# Maturation of an Antibody Fv Against a Bacterial Nucleotidyltransferase Domain

The starting design was an antibody Fv, a paired VH and VL, set against a polymerase beta nucleotidyltransferase domain-containing protein from the Bacteroidota/Chlorobiota group. In this enzyme family, closely spaced aspartates typically hold the catalytic metal ions. All structures and effects described here were computed with a structure prediction model, and none was measured.

Target sequence: MDAILKNKIRGFFKDKPVLKAYLFGSHANGTSAQNSDIDILVELDHSQPIGLKFVRMQLELEELLNSKVDLVTARSLSKYILPEVERKKELIYER

Starting design, VH and VL: VH: EVKLLESGGGLVQPGGSLKLSCAASGFTSSFYSENWVRQAPGKGLEWIGEIDSSGTVINYTPSLKDKFIISRDNAKNTLYLQMIKVRSEDTALYYCVRTKYSPRGRVSWGQGTLVTVSA VL: QAVVTQESALTTSPGETVTLTCRSSTGAITAEDRANWVQEKPDHLFTGLIGGAIFRAPGVPARFSGSLIGDKAALTITGAQTEDEAIYFCALWIDGLWVFGGGTKLTVL

Here is the predicted structure of the unmutated complex.
């Protein structure tokens, strides 16, 4: 992922109830897949009301990045899949 | 859009085994879940289990864990369900279902393949 | 063991608004429960309608909408049509497992 996209993502999360954001699920294996979804794992700031803000952030990111975005939390992933994601993740935002 | 096509269903005797396949075609992302779901005659839907797109992380409905083996061949983009020591209650339509892990994740269903367990 | 509960049957008429509900035995349904609505038509043709409680799948008519209302997930059909007669399943992601409801048979008369 290029530095321009990473900077857009960092700027997006600054005013959101998010403590950390990570990229994962890369454009794997050098396949020539175009328009791959952007997979983002977030740690939510539960000291604030979250509600539907989590779902709305996904829509807003898709508009900002002009790409499909999969926005997930550790709880929304399978407990069997989470360790795989944790090994591959790249930190892109931290409050 | 991904298209999913199940195959390998048919008539099998109680105690036998059968391996179902689900071929995927079309453009796919690098992170998704593939699932087996079945519907017995006159019954609702039952989730059997899932496998991640890498083929290494597998999760089952606990009561079905010893009856099925889920696997995939990434080179062939094919999902498998191995059925072990089938019983009459395993008669059902078997569907492969692909989804993403996010709330926006789309669900794509195959057409189903029928397994009939009969003496 | 989580149980997902739906109305067994509902009857509506063309042009009316009908709401199907989905309840979890584990508590109030949240966005992280990834509520999905799936339509079954003859012969056993399944179409995903709604994912993530509120996201309509591509190609699904705009009369279908998903929501969270109180403790439940809901599928609303605004202006039901005769072709909407089908069985509708709710699926929830609970404790790392997909759990299906029993399905609601919608009759449109």

Residues are numbered sequentially along each chain. In the modelled complex, the VH lay across an acidic patch and the nonpolar surface beside it. K100 in CDR-H3 formed salt bridges with target D37, D39 and D70, and its neighbour S102 hydrogen-bonded to D70. F31 in CDR-H1 rested against target F24 and V85, while V57, N59 and Y101 covered parts of target L77, Y80 and I81. Further along CDR-H3, P103 met target F54 and R104 paired with target E62. The VL covered the neighbouring surface: I54 and F55 in CDR-L2 contacted target V55, R34 in CDR-L1 hydrogen-bonded to the backbone of target S76, and W93 in CDR-L3 lay on target S78. This design was the first running best, the reference for each mutant until another replaced it.

## 1. VH F31Y with VL I29V and A53P

The first mutant combined F31Y in CDR-H1 with I29V in CDR-L1 and A53P in CDR-L2. So, this variant versus the running best: the two were predicted to bind about the same, and the running best was kept. Y31 still packed against target F24 and V85, and it added G25 and I81. P53 made only faint contact with target L52 and V55, and residue 29 touched nothing before or after. One aromatic ring had replaced another, which probably explains why so little changed at position 31.

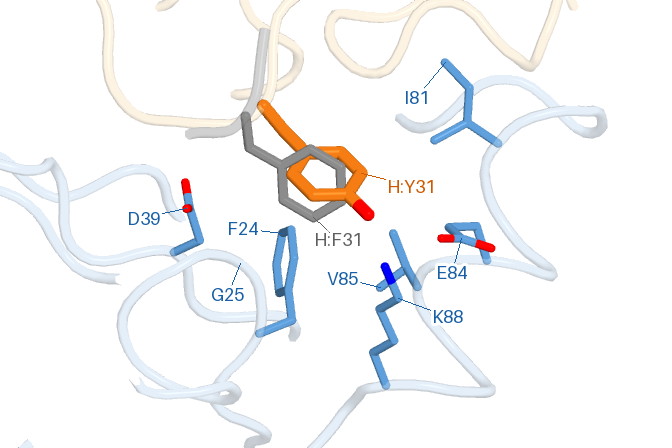
VH F31Y, with the old side chain in gray, the new one in orange and target residues, including F24, G25, I81 and V85, in blue. Throughout, dashed lines are the polar contacts of just the one model drawn; the description keeps to bonds found in a majority of the models.

## 2. VH G105S with VL T30L and A53P

The next mutant carried G105S in CDR-H3, T30L in CDR-L1 and A53P in CDR-L2. Per the model, this combination probably boosted affinity for the target, and it became the running best. L30 gained a light contact with target R75, where T30 had made none, and P53 again grazed target L52 and V55. S105, like G105, did not reach the target. Elsewhere, VL E32 came to rest on target F54. The added nonpolar surface on the VL may have helped, but the mutations were not separated, and A53P had shown no clear benefit in the previous mutant.

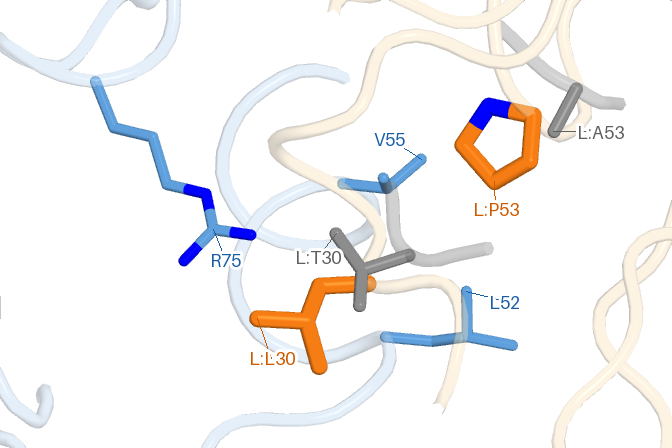
VL A53P and T30L beside target L52, V55 and R75.

## 3. VH F31Y and D52N with VL A35L

F31Y was tried again, now with D52N in CDR-H2 and A35L in CDR-L1. Binding to the target was what was examined for this mutant, and the predicted result was a gain over the running best, whose place it took. Y31 kept target F24 and V85 and reached G25, though it no longer touched I81. N52 stayed on target I81 as D52 had, and residue 35 made no contact in either form. Some contacts were lost, including the VL E32 hydrogen bond to target T73. One possible reason for the gain is that D52N removed a negative charge from a region near target E84, but its share cannot be isolated.

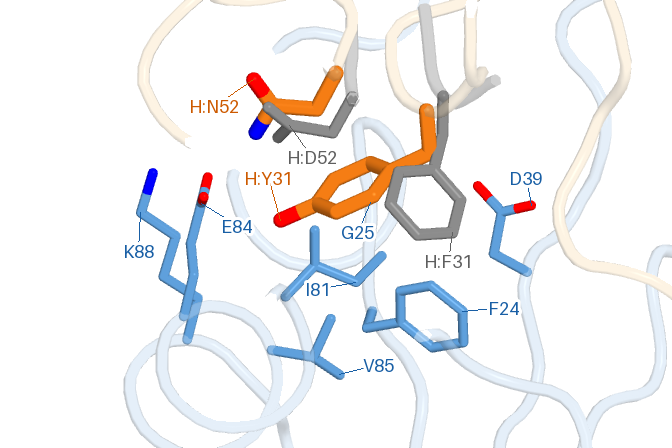
VH F31Y and D52N with target residues including F24, G25, I81, E84 and V85.

## 4. VH Y31R with VL E32Q and P53M

This mutant placed an arginine in CDR-H1 (Y31R) and changed two VL residues, E32Q in CDR-L1 and P53M in CDR-L2. Put simply, the change was predicted to make the binder stick to the target much less tightly, and the running best stood. R31 formed the salt bridges its charge would suggest, with target D37 and D39, but gave up the packing of Y31 on F24, G25 and V85. On the VL, Q32 kept target F54 but lost L44 and T73, and M53 lost V55. The new charge pairs perhaps did not repay the lost packing, though three mutations share the result.

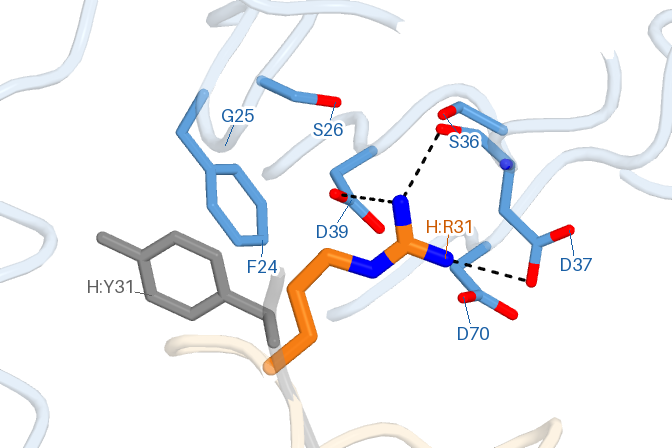
VH Y31R with target residues including F24, G25, D37 and D39.

## 5. VL I54F and W93F

Two VL residues were changed, I54F in CDR-L2 and W93F in CDR-L3. So, this variant versus the running best: they were expected to bind about equally, and the running best was retained. F54 held the contact of I54 with target V55 and added L52, while F93 stayed on target S78 as W93 had. VH P103 lost its contacts with target V72 and S76. Both replacements were nonpolar, like the residues they replaced, which may be why the surface tolerated them.

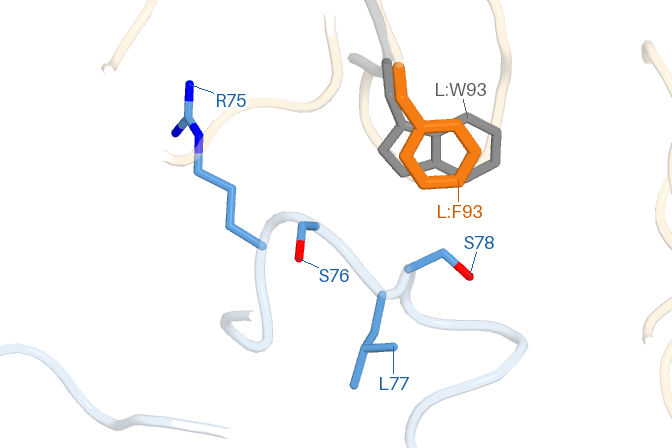
VL W93F with target R75, S76, L77 and S78.

## 6. VH N52M and S102N with VL D95R

N52M in CDR-H2 and S102N in CDR-H3 were combined with D95R in CDR-L3. Per the model, this set probably lowered affinity for the target by a wide margin, and it was not carried forward. M52 still packed on target I81. N102 actually gained hydrogen bonds, to target E62 and to the backbone of V69, and its own backbone bonded to D70. At the same time, neighbouring K100 lost its salt bridge with target D70. R95 lost the faint contact D95 had made with target K79. The larger side chain at 102 may have disturbed the charge pairing next to it, but no single mutation can be blamed.

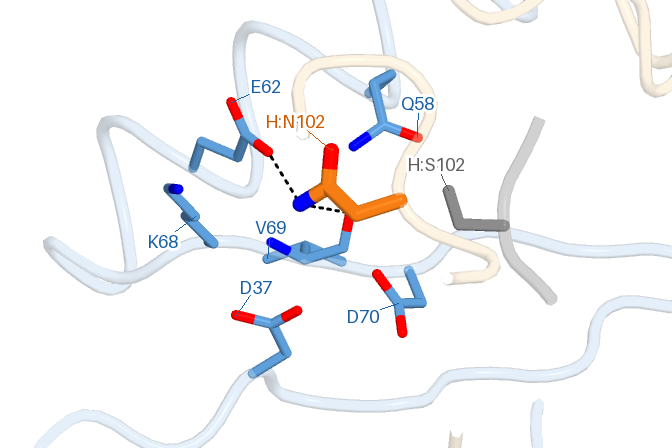
VH S102N, with the old binder laid onto the new pose, near target residues including E62, V69 and D70.

## 7. VH S29D, S53Q and R106T

All three mutations here were in the VH: S29D in CDR-H1, S53Q in CDR-H2 and R106T in CDR-H3. Binding to the target was again the question, and the predicted result was a gain over the running best, so this mutant replaced it. D29 hydrogen-bonded to target S36, which S29 had not contacted. Q53, like S53, made no contact. R106 had sat near target K68, a residue of like charge, and T106 ended that. S102 also gained a hydrogen bond to the backbone of target L71. Relief of the repulsion at K68 may have contributed, alongside the other changes.

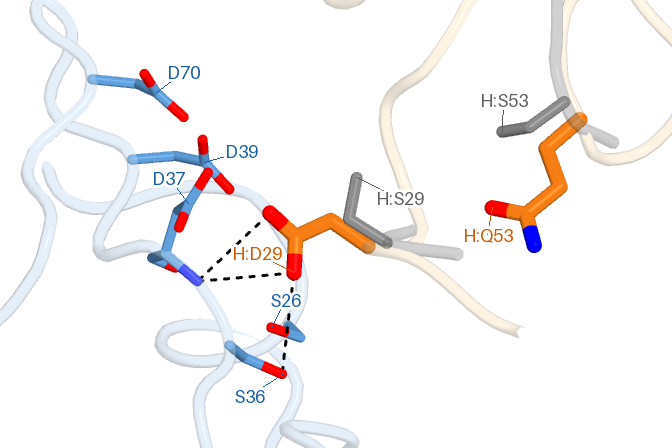
VH S29D and S53Q with target residues including S36, D37 and D39.

## 8. VH N52Y and R104Y with VL E32I

This mutant joined N52Y in CDR-H2, R104Y in CDR-H3 and E32I in CDR-L1. Put simply, it was predicted to stick to the target far less tightly, and the running best remained in place. Y52 packed on target I81 and E84 but lost the hydrogen bond N52 had made to E84. Y104 gained contacts with target F54 and L71, yet gave up the salt bridge between R104 and E62. I32 kept L44 and F54 and exchanged T73 for R75. The lost charge pair at E62 is a plausible cost, though not an isolated one.

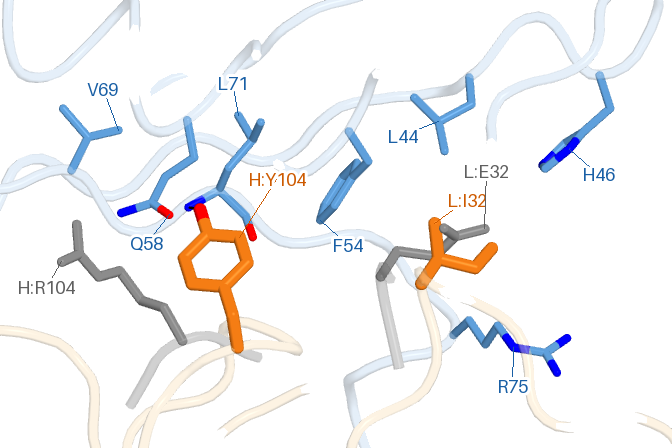
VH R104Y and VL E32I with target residues including L44, F54, Q58 and L71.

## 9. VH E50N and Y101F with VL R34Q

Here E50N in CDR-H2 and Y101F in CDR-H3 were paired with R34Q in CDR-L1. So, this variant versus the running best: it was modelled as binding much more weakly, and was set aside. F101 kept target I81 but lost L77. Q34 preserved both the packing on target S76 and the hydrogen bond to its backbone, and N50 lost only a faint contact with S78. Around them, S102 exchanged its bond to the L71 backbone for one to D70, and VL E32 left L44. The lost packing on L77 may have mattered, but the contacts do not fully account for so large a drop.

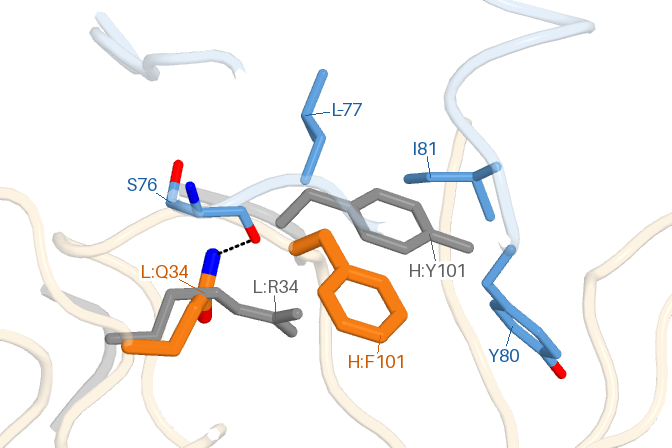
VH Y101F and VL R34Q with target S76, L77, Y80 and I81.

## 10. VH Y31L, N52I and R104Y

Three VH positions seen before were changed together: Y31L in CDR-H1, N52I in CDR-H2 and R104Y in CDR-H3. Per the model, the combination probably lowered affinity for the target, and the running best was unchanged. L31 only grazed target F24 and D39, where Y31 had packed on F24, G25 and V85. I52 kept I81 but could not maintain the hydrogen bond to E84. Y104 packed on target F54 and again lost the salt bridge with E62. The result fits the loss of an aromatic ring and of two polar contacts, without showing which counted most.

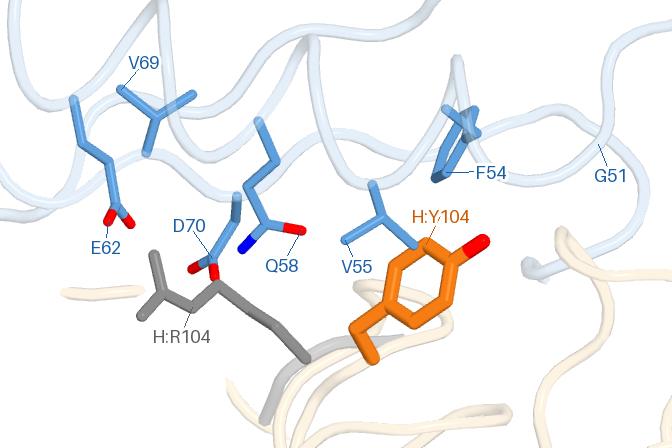
VH R104Y with target residues including F54, Q58 and E62.

## 11. VH Y101W, S102T and P103L

Three consecutive CDR-H3 residues were replaced, by Y101W, S102T and P103L. Binding to the target was examined once more, and the predicted result was a large loss relative to the running best, which was kept. W101 stayed on target I81 but exchanged L77 for S78. T102 held D70 without the hydrogen bond to the L71 backbone, and L103 kept F54 but lost V72. CDR-H2 suffered too: N52 lost both I81 and E84, and V57 lost I81. The bulkier tryptophan may have crowded this tightly packed area.

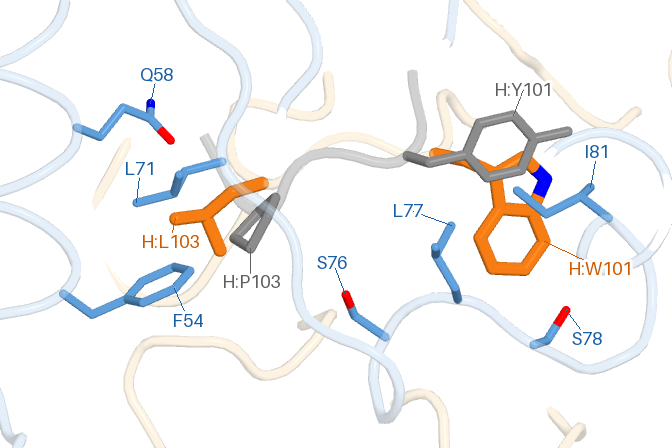
VH Y101W and P103L with target residues including F54, L77, S78 and I81.

## 12. VH V107G with VL I29V

V107G, at the end of CDR-H3, was combined with I29V in CDR-L1. Put simply, the pair was predicted to make the binder stick to the target more tightly, and this mutant became the running best. Neither position touched the target before or after, and no other contact changed notably. The contacts therefore do not explain the gain. An indirect effect on the shape of the loops is possible, but nothing in the interface demonstrates it.

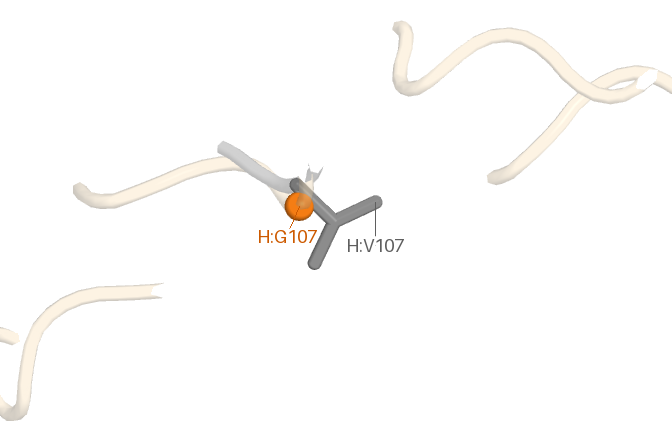
VH V107G, with no target residue close enough to be drawn.

## 13. VH D29N and S54T with VL A31I

D29N in CDR-H1 and S54T in CDR-H2 were tried with A31I in CDR-L1. So, this variant versus the running best: it was predicted to bind far more weakly, and did not replace it. N29 stayed beside target S36 and formed a backbone-to-backbone hydrogen bond with D37. T54 grazed target E84 just as S54 had. I31 moved from target L52 to G51 and V55, while P53 lost V55. In CDR-H3, K100 lost its salt bridge with D39, and S102 its bond to the L71 backbone. The extra bulk at VL 31 may have shifted the fit, though this remains unproven.

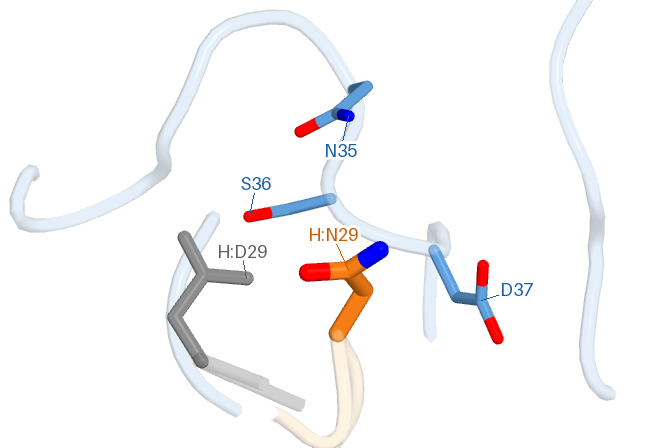
VH D29N, with the old binder laid onto the new pose, near target N35, S36 and D37.

## 14. VH D29S, Y31F and T56R

This VH mutant carried D29S and Y31F in CDR-H1 and T56R in CDR-H2. Per the model, the set probably did not alter affinity for the target appreciably, and the running best was kept. S29 lost the hydrogen bond to target S36 and only brushed D37. F31 kept F24 and V85 but not G25. R56 touched target E84 as faintly as T56 had. The aromatic ring at position 31 was preserved, which may be why losing the tyrosine hydroxyl cost so little.

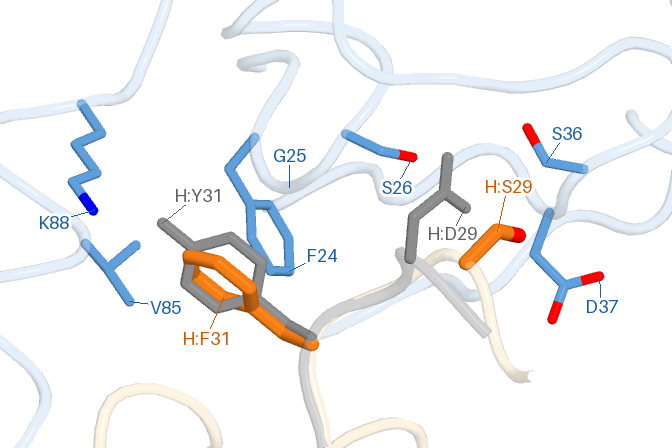
VH Y31F and D29S with target residues including F24, G25, S36, D37 and V85.

## 15. VH S105G and G107A with VL I54A

The last mutant combined S105G and G107A in CDR-H3 with I54A in CDR-L2. Binding to the target was the measure, and the predicted result was a large loss relative to the running best. A54 no longer reached target V55, on which I54 had packed. Neither CDR-H3 residue touched the target in either form, yet K100 lost its salt bridge with D39 and S102 its bond to the L71 backbone. Alanine was probably too small to fill the space at V55, although the CDR-H3 mutations may also have contributed.

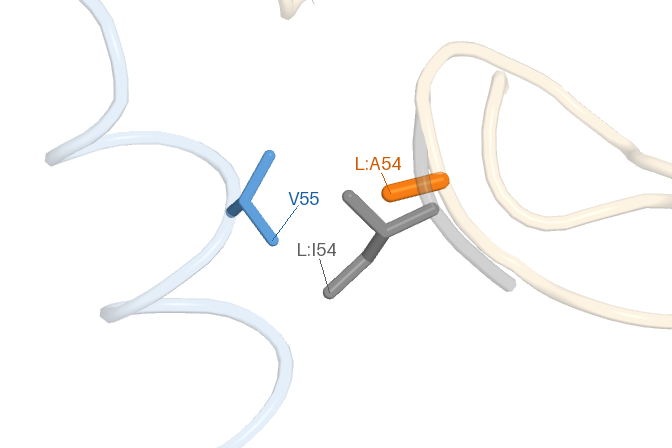
VL I54A beside target V55.

## The final design

The best design overall was therefore the mutant that introduced V107G and I29V. Relative to the start it carried S29D, F31Y, D52N, S53Q, G105S, R106T and V107G in the VH, and I29V, T30L, A35L and A53P in the VL. It was predicted to bind far better than the starting design.

Final design, VH and VL: VH: EVKLLESGGGLVQPGGSLKLSCAASGFTDSYYSENWVRQAPGKGLEWIGEINQSGTVINYTPSLKDKFIISRDNAKNTLYLQMIKVRSEDTALYYCVRTKYSPRSTGSWGQGTLVTVSA VL: QAVVTQESALTTSPGETVTLTCRSSTGAVLAEDRLNWVQEKPDHLFTGLIGGPIFRAPGVPARFSGSLIGDKAALTITGAQTEDEAIYFCALWIDGLWVFGGGTKLTVL

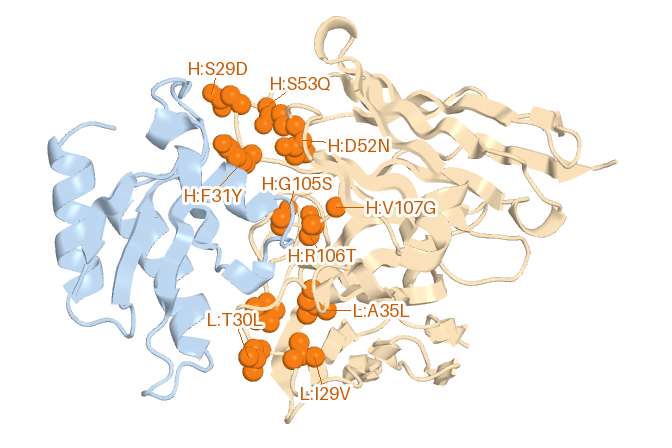
The whole final complex, with the target in pale blue, the binder in pale orange and the side chains that differ from the start as orange spheres.

## What this target wants from a binder

The predictions favored a basic residue facing the acidic patch: K100 of the VH, never mutated, paired with target D37, D39 and D70 in the final model. S102 beside it was best left small and polar, since asparagine and threonine there both appeared in much weaker mutants. R104 suited target E62, and both mutants with tyrosine in its place were weaker.

VH position 31 favored an aromatic ring over target F24 and V85. Phenylalanine and tyrosine seemed interchangeable, whereas arginine and leucine accompanied losses. Y101 was best kept, as neither phenylalanine nor tryptophan came with a good result. At position 52, asparagine accompanied a gain, while methionine, tyrosine and isoleucine accompanied losses.

On the VL, position 54 needed enough nonpolar bulk to reach target V55: phenylalanine was tolerated, but alanine came with a large loss. W93 could apparently become phenylalanine, and E32 was best retained.

The predictions advised against placing positive charge near target K68, and against assuming that new salt bridges or hydrogen bonds repay lost packing. Most mutations were tested in groups, so these preferences remain tentative, and the gain with V107G and I29V has no explanation in the contacts.